# Fitting a minibinder to a Bacillales restriction endonuclease

The site on this restriction endonuclease from Bacillales posed a problem of mixed chemistry. Hydrophobic side chains lay among amides, charged groups and exposed backbone, so a binder had to cover nonpolar surface without stranding the polar groups beside it. All structures and binding effects described here came from computation, not experiment.

Target sequence: MKLITYNHHLGKQAIKDEIVQSLIDSLEAVEFKLKKGCARNLRQTIERLMQLQGWSGKIKIDKSRGITITSMKENIGLCLQTGNVGRFYADMLKLQTLYLNGKVDAGIYILPTKQAALIMGDNIANYDRFVEELDLYKKIITIPIHVIGIDI

Starting minibinder, 94 residues: SKPNPNGNGLTPAEKVNEKLMDLVKKYISGTDKEAAEALAQILRIINESKDLKPEQVTTIINWAKRQLARVKDEKKRSRIKLMIKLLTAKLKSM

Folding the sequences together gives this model.
Amino acid sequence: MKLITYNHHLGKQAIKDEIVQSLIDSLEAVEFKLKKGCARNLRQTIERLMQLQGWSGKIKIDKSRGITITSMKENIGLCLQTGNVGRFYADMLKLQTLYLNGKVDAGIYILPTKQAALIMGDNIANYDRFVEELDLYKKIITIPIHVIGIDI
Amino acid sequence: SKPNPNGNGLTPAEKVNEKLMDLVKKYISGTDKEAAEALAQILRIINESKDLKPEQVTTIINWAKRQLARVKDEKKRSRIKLMIKLLTAKLKSM
């Protein structure tokens, strides 16, 4: 896959180099054809690649609630978003909550670029908007985040 | 004043803040020689750079505190504590 990246609050620097580079290398090594309706297949492909690299299954943000993030590795929380644009606000809050509770040191966020999202469907969450909104909320969303955009 | 969405072509402010974080990591985890060299560069940035931003200094302090909660090696713990002290003093002066 073709990738672009962005660092919110020194996101990459807050993560062990091996964790980021292993994930990036795994994603770049796989060709994926973006097309309308591919969101589920894209998610499944990325989740499989992450499992092979030692990333966990879903992680609860709290013991008493059924609210989850996609995965975790070595105190790094990860959200994968291939769905609706509105869902990325919840993902910001989930990562921030884990950070404030000392469960993670940083986050990784994976989603399509604007161009990729346009191919995939209507109202798909996109990297370009996510990065702009992270900057808008940078005093509120203080967790370091490494953002990975899946490009065409 | 919008952020750079692709992460390429960092501004001078972004470069110095990433360099400071890399130096802090090198100070904590390096050999005695590497740590001494990193500390000297950290002190220059803290005392001389006009491009440091409070939110990024805060990010480094918070990261160091989380490392302190997890690291058992007493040499590394001592280095982390010094870095928290220096960066907290810098933040208060900003």

At the outset, the binder's N-terminal loop lay along the target strand around Thr5. Its helix 1 faced target Leu10 and Gln13, and its helix 3 reached from target His9 to Tyr99 and Asp105. Mutations always refer to the binder.

## Step 1: Pro5→Tyr

Pro5→Tyr improved the predicted affinity and gave the new working design. The loop proline had rested against target Tyr127 and Val131, with a backbone hydrogen bond to Tyr127. The tyrosine only grazed target Thr5 and Tyr6, and binder Pro3 lost contacts too, so the contacts did not explain the gain.

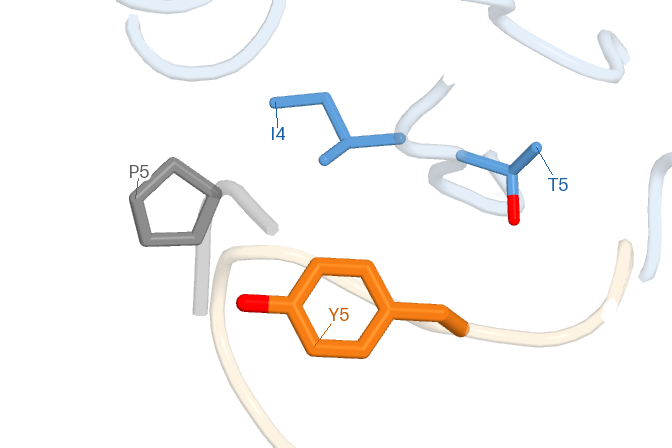
Pro5→Tyr near target Ile4 and Thr5, with the old binder overlaid on the new pose (old side chain gray, new orange, target residues blue). The close-ups each come from a single predicted structure, whose polar contacts are dashed; the text goes by what most predictions agree on, which may be fewer bonds.

## Step 2: Glu55→Tyr and Arg70→Leu

With Glu55→Tyr and Arg70→Leu, computed affinity stayed about where it was, and neither was kept. Helix 3 gave up salt bridges to target Lys138 and Asp105. Tyr55 leaned on target His9 and Lys138, and the binder shifted, gaining helix 1 contacts with target Gln13 that may have compensated.

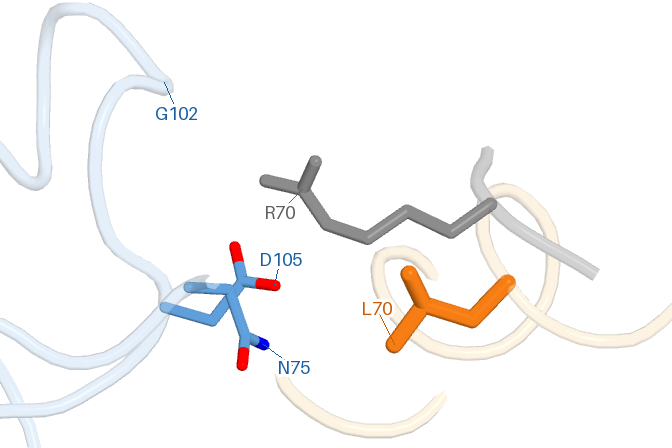
Arg70→Leu beside target Asn75, Gly102 and Asp105.

## Step 3: Asn62→Ile and Arg66→Ile

Given Asn62→Ile and Arg66→Ile, the variant was expected to fall far short of the working design. In helix 3, Arg66 had hydrogen-bonded to the backbone of target Tyr99 and Val104, which an isoleucine side chain cannot do, while Asn62 had only brushed Tyr99. The variant could not be placed reliably, and the cause could not be assigned to either mutation.

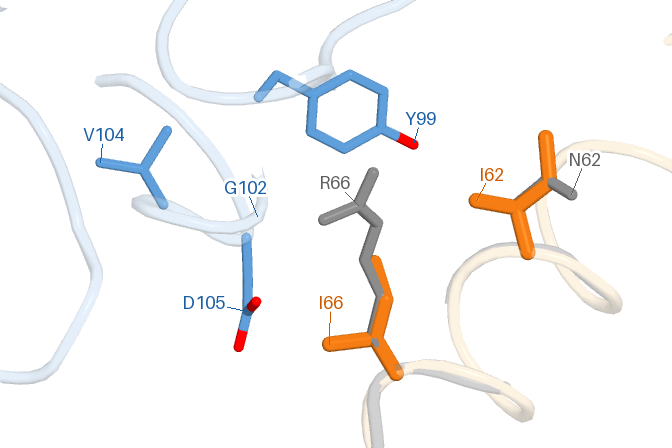
Arg66→Ile and Asn62→Ile overlaid on the earlier pose, near target Tyr99, Val104 and Asp105.

## Step 4: Glu18→Val and Met21→Phe

The variant carrying Glu18→Val and Met21→Phe showed increased affinity in the model and became the working design. On helix 1, Val18 kept the glutamate's contact with target Gln13. Phe21 covered target Leu10 and Gln13, as methionine had, and also reached Ala14. Better nonpolar coverage plausibly outweighed lost polar contacts to target Asp17 and Val104, though the credit belonged to the pair.

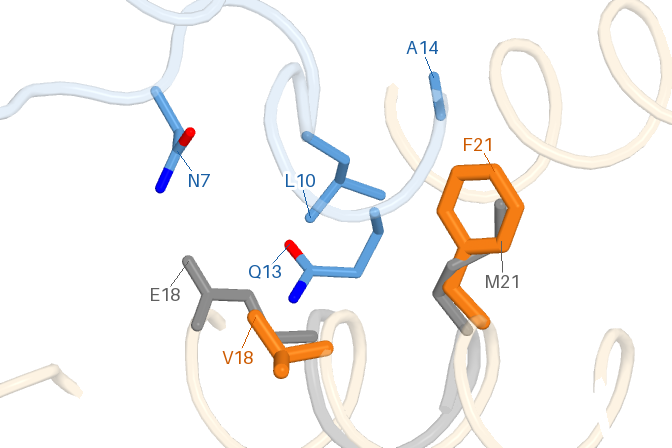
Met21→Phe and Glu18→Val against target Leu10, Gln13 and Ala14.

## Step 5: Tyr5→Glu and Asn17→Gln

Following Tyr5→Glu and Asn17→Gln, predicted binding was reduced, so both were dropped. In the current model Tyr5 lay against target Tyr127 and Val131, whereas glutamate scarcely met Thr5. Gln17 made firmer contact with target Leu10, but the binder shifted, and its Gln56 and Ile60 left that leucine. Either loss could have mattered.

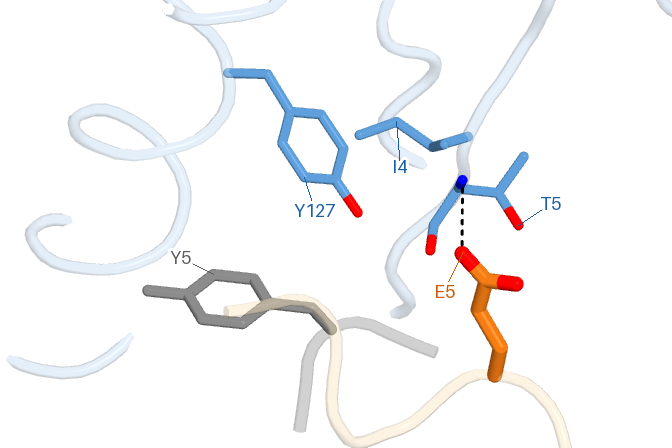
Tyr5→Glu near target Ile4, Thr5 and Tyr127, with the old binder overlaid on the new pose.

## Step 6: Arg66→Lys

Arg66→Lys was computed to be inconsequential, and arginine stayed. Lysine, also long and positively charged, preserved the hydrogen bond to the backbone of target Tyr99 and the packing against Tyr99 and Asp105. The guanidinium group itself seemed dispensable.

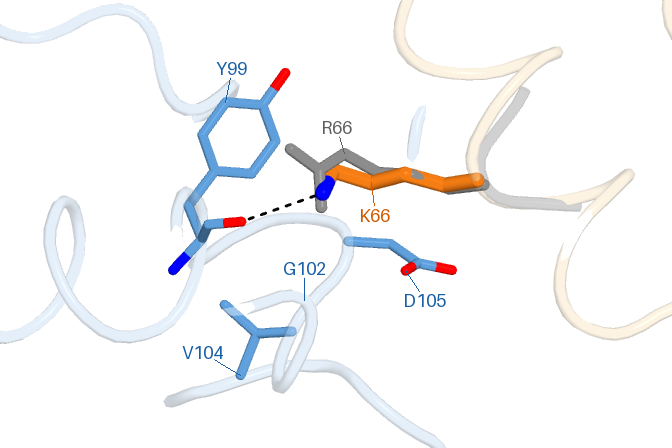
Arg66→Lys beside target Tyr99, Val104 and Asp105.

## Step 7: Val18→Ile and Gln67→Ile

Val18→Ile with Gln67→Ile compromised the predicted affinity and was set aside. Ile18 still met target Gln13, but Ile67 in helix 3 could not reproduce the glutamine's hydrogen bond to target Asp105. That lost bond was the visible change, although extra bulk at position 18 may also have cost something.

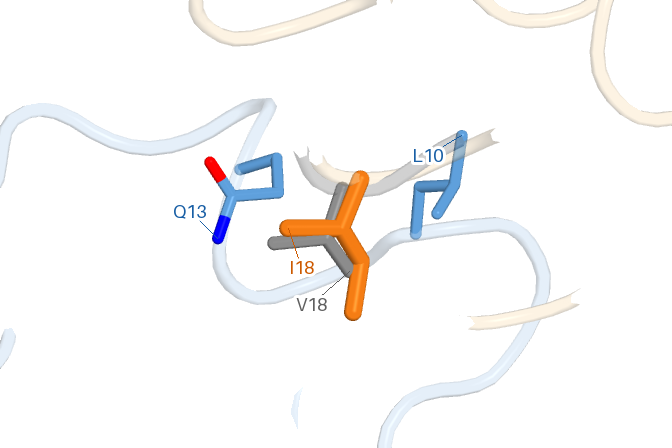
Val18→Ile near target Leu10 and Gln13.

## Step 8: Asn62→Phe and Arg66→Ile

With Asn62→Phe and Arg66→Ile, modelled affinity fell sharply, and the pair was discarded. As in step 3, polar residues facing target Tyr99 had become hydrophobic, and no dependable binding mode emerged. Ile66 was common to both variants, but so was the loss of Asn62.

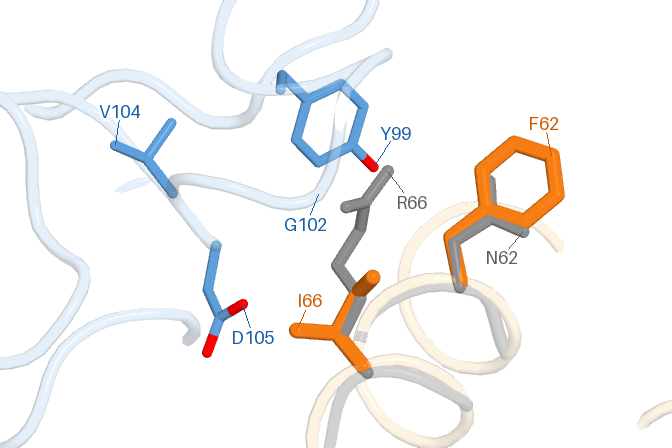
Arg66→Ile and Asn62→Phe overlaid on the earlier pose, near target Tyr99, Val104 and Asp105.

## Step 9: Asn6→Arg and Asn17→Gly

Given Asn6→Arg and Asn17→Gly, the variant was expected to surpass the working design by a wide margin, and it took over. The contacts offered little explanation. Arg6, in the loop, skimmed target Tyr127 as well as Thr5. Gly17, like the asparagine, hardly met target Leu10, and binder Ile60 lost its contact there. Added positive charge or relief of crowding might have helped.

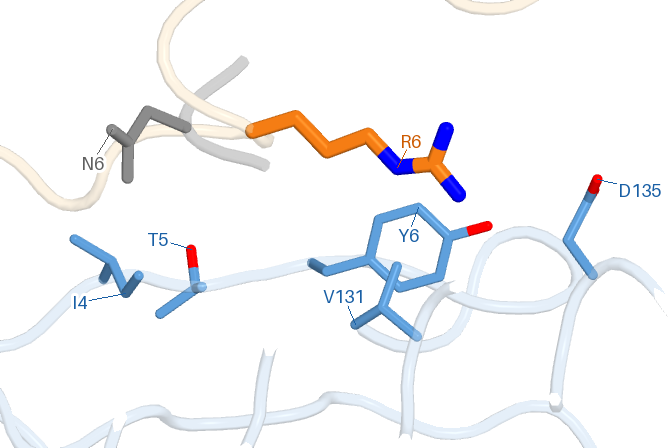
Asn6→Arg near target Thr5, Tyr6, Val131 and Asp135.

## Step 10: Arg66→Thr and Lys85→Ile

The Arg66→Thr, Lys85→Ile variant had lower predicted affinity than the working design and was not kept. The short threonine lost the arginine's hydrogen bonds to target Tyr99 and only grazed Asp105. Position 85, in helix 4, made no lasting target contact with either side chain, though an indirect effect remained possible.

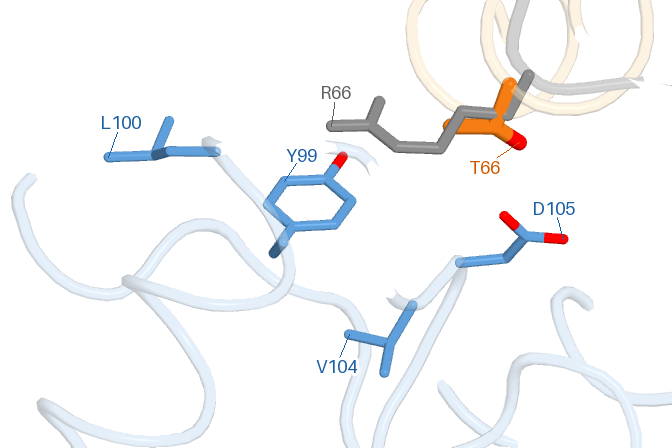
Arg66→Thr near target Tyr99, Leu100 and Asp105.

## Step 11: Gln56→His and Arg66→Thr

Following Gln56→His and Arg66→Thr, computed binding was essentially unaltered, and the working design stood. His56 in helix 3 lay against target Leu10, as glutamine had. Thr66 again lacked the bonds to target Tyr99, so either those were expendable or the histidine made up for them.

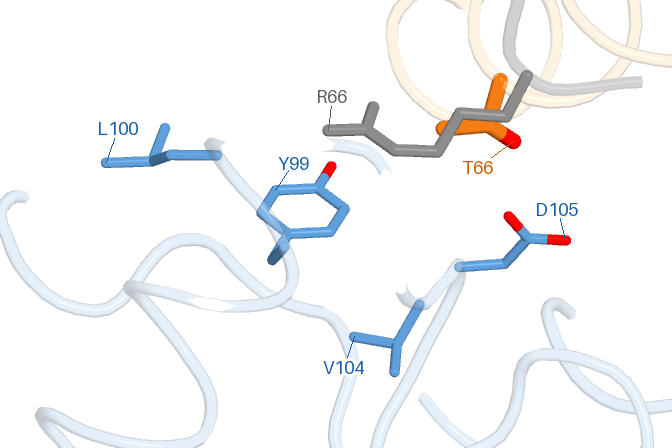
Arg66→Thr near target Tyr99, Val104 and Asp105.

## Step 12: Thr59→Arg and Arg70→Phe

Thr59→Arg with Arg70→Phe was predicted to be detrimental and went no further. Thr59 had sat against target His9, while Arg70 had touched target Asn75 and formed a salt bridge with Asp105. Neither replacement held a contact, and the binder docked differently, perhaps because helix 3 had lost support at both places.

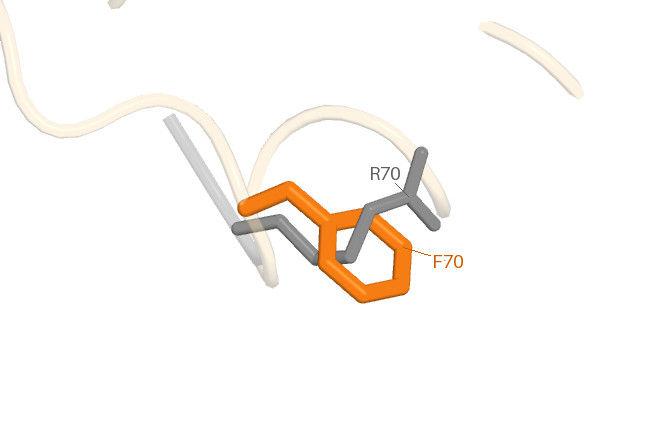
Arg70→Phe, with the old binder overlaid on the new pose and no target residue close enough to draw.

## Step 13: Gln56→His

Gln56→His alone left the predicted affinity about the same and was not adopted. Both side chains rested against target Leu10. This made compensation in step 11 less likely, suggesting that Thr66 was tolerable and that Lys85→Ile contributed to the decline in step 10.

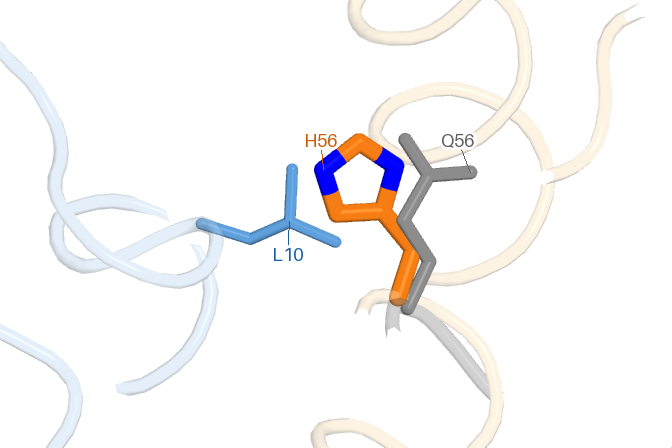
Gln56→His against target Leu10.

## Step 14: Val18→Leu

With Val18→Leu, expected affinity dropped steeply, so valine stayed. Leucine contacted target Leu10 instead of Gln13, and binder Asp22 lost its hydrogen bond to Gln13. A regained salt bridge from binder Lys25 to target Asp17 and renewed packing of binder Ile60 against Leu10 did not make up the loss. The longer side chain apparently disturbed the fit around Gln13.

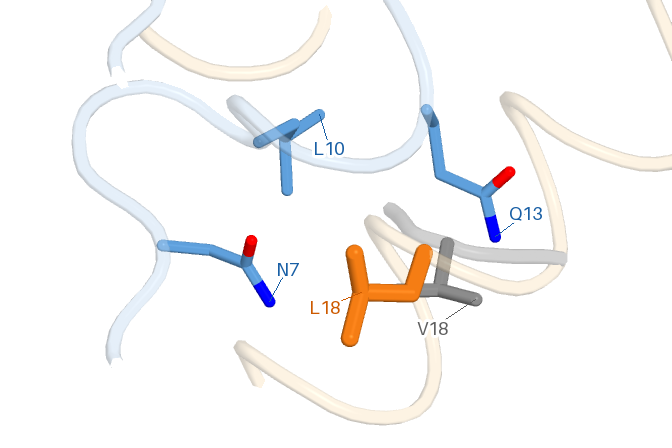
Val18→Leu among target Asn7, Leu10 and Gln13.

## Step 15: Arg6→Tyr and Val18→Trp

Given Arg6→Tyr and Val18→Trp, the variant was expected to bind far more weakly than the working design, and it was rejected. Trp18 spread across target Asn7, Lys12 and Gln13, adding a backbone hydrogen bond to Gln13, while Tyr6 lost the arginine's light touch on target Tyr127. The contacts did not account for the drop; bulk at 18 or lost charge at 6 might have.

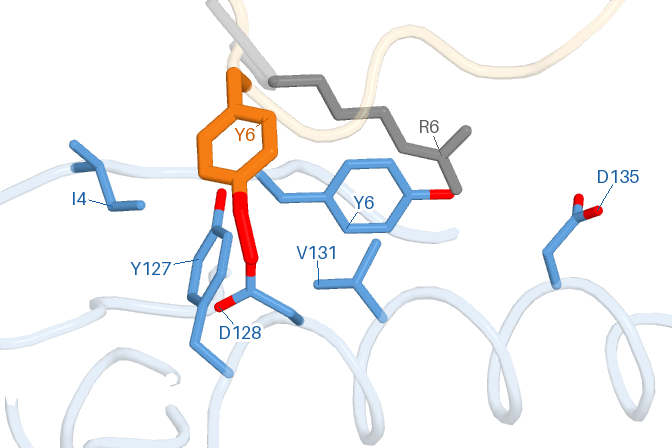
Arg6→Tyr near target Tyr127, Asp128 and Asp135.

## Step 16: Val18→Asn and Phe21→Ser

The variant with Val18→Asn and Phe21→Ser had greatly decreased affinity in the model and was abandoned. No trustworthy placement was found. Small polar side chains had replaced the nonpolar pair over target Leu10, Gln13 and Ala14, presumably removing much of helix 1's grip.

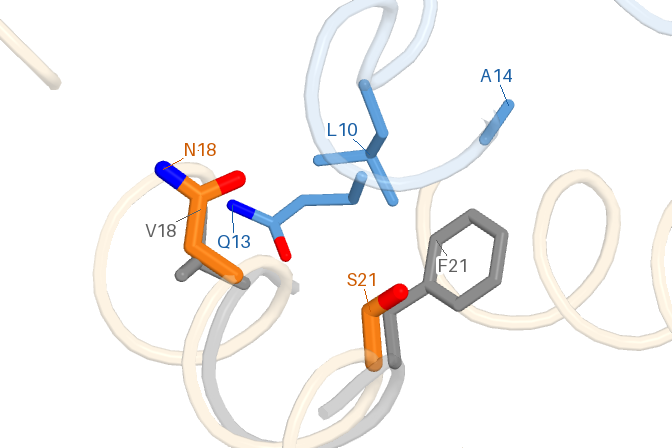
Phe21→Ser and Val18→Asn near target Leu10, Gln13 and Ala14.

## Step 17: Thr59→Ser and Arg70→Leu

Following Thr59→Ser and Arg70→Leu, predicted binding was much reduced, and neither was retained. Ser59 still met target His9, but Leu70 lost the salt bridge to target Asp105, and binder Arg66 lost a hydrogen bond to target Tyr99. Since Leu70 had been tolerated in step 2, its cost may have depended on context, or threonine's methyl group may have mattered.

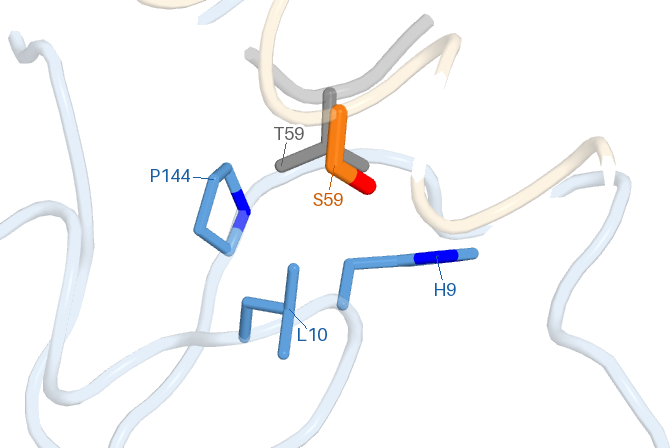
Thr59→Ser near target His9, Leu10 and Pro144.

## What this target wanted from a binder

The best design came from step 9 and carried Pro5→Tyr, Asn6→Arg, Asn17→Gly, Glu18→Val and Met21→Phe. It was predicted to bind far better than the starting binder, with a confidently modelled interface.

Final sequence: SKPNYRGNGLTPAEKVGVKLFDLVKKYISGTDKEAAEALAQILRIINESKDLKPEQVTTIINWAKRQLARVKDEKKRSRIKLMIKLLTAKLKSM

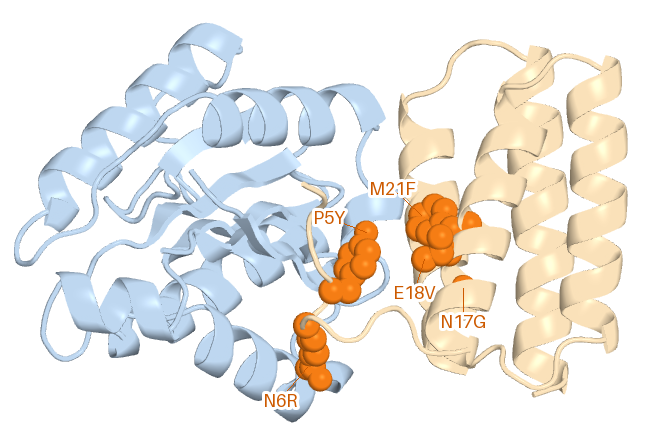
The final complex, with the target pale blue, the binder pale orange and side chains that differ from the start as orange spheres.

On the binder's helix 1, the predictions favored a compact nonpolar valine at 18 and an aromatic phenylalanine at 21, together covering target Leu10, Gln13 and Ala14. Binder Asp22 and Lys25 supplied hydrogen bonds to Gln13. The loop paired with target Thr5 through the backbone of binder Asn4. Tyr5 was favored there, as was Arg6 together with Gly17, for reasons the contacts left unclear.

On helix 3, the predictions favored keeping Thr59 against target His9, with polar Gln67 and positive Arg70 facing target Asp105, though all were tested only in paired mutations. Binder Trp63 against target Ala14 was never varied. Position 56 accepted glutamine or histidine, and 66 accepted arginine, lysine and apparently threonine.

The predictions argued against enlarging position 18, most clearly with leucine, against making 18 and 21 both polar, and against making 62 and 66 both hydrophobic. They favored nonpolar side chains fitted closely around target Leu10, with polar partners kept for Gln13 and Asp105.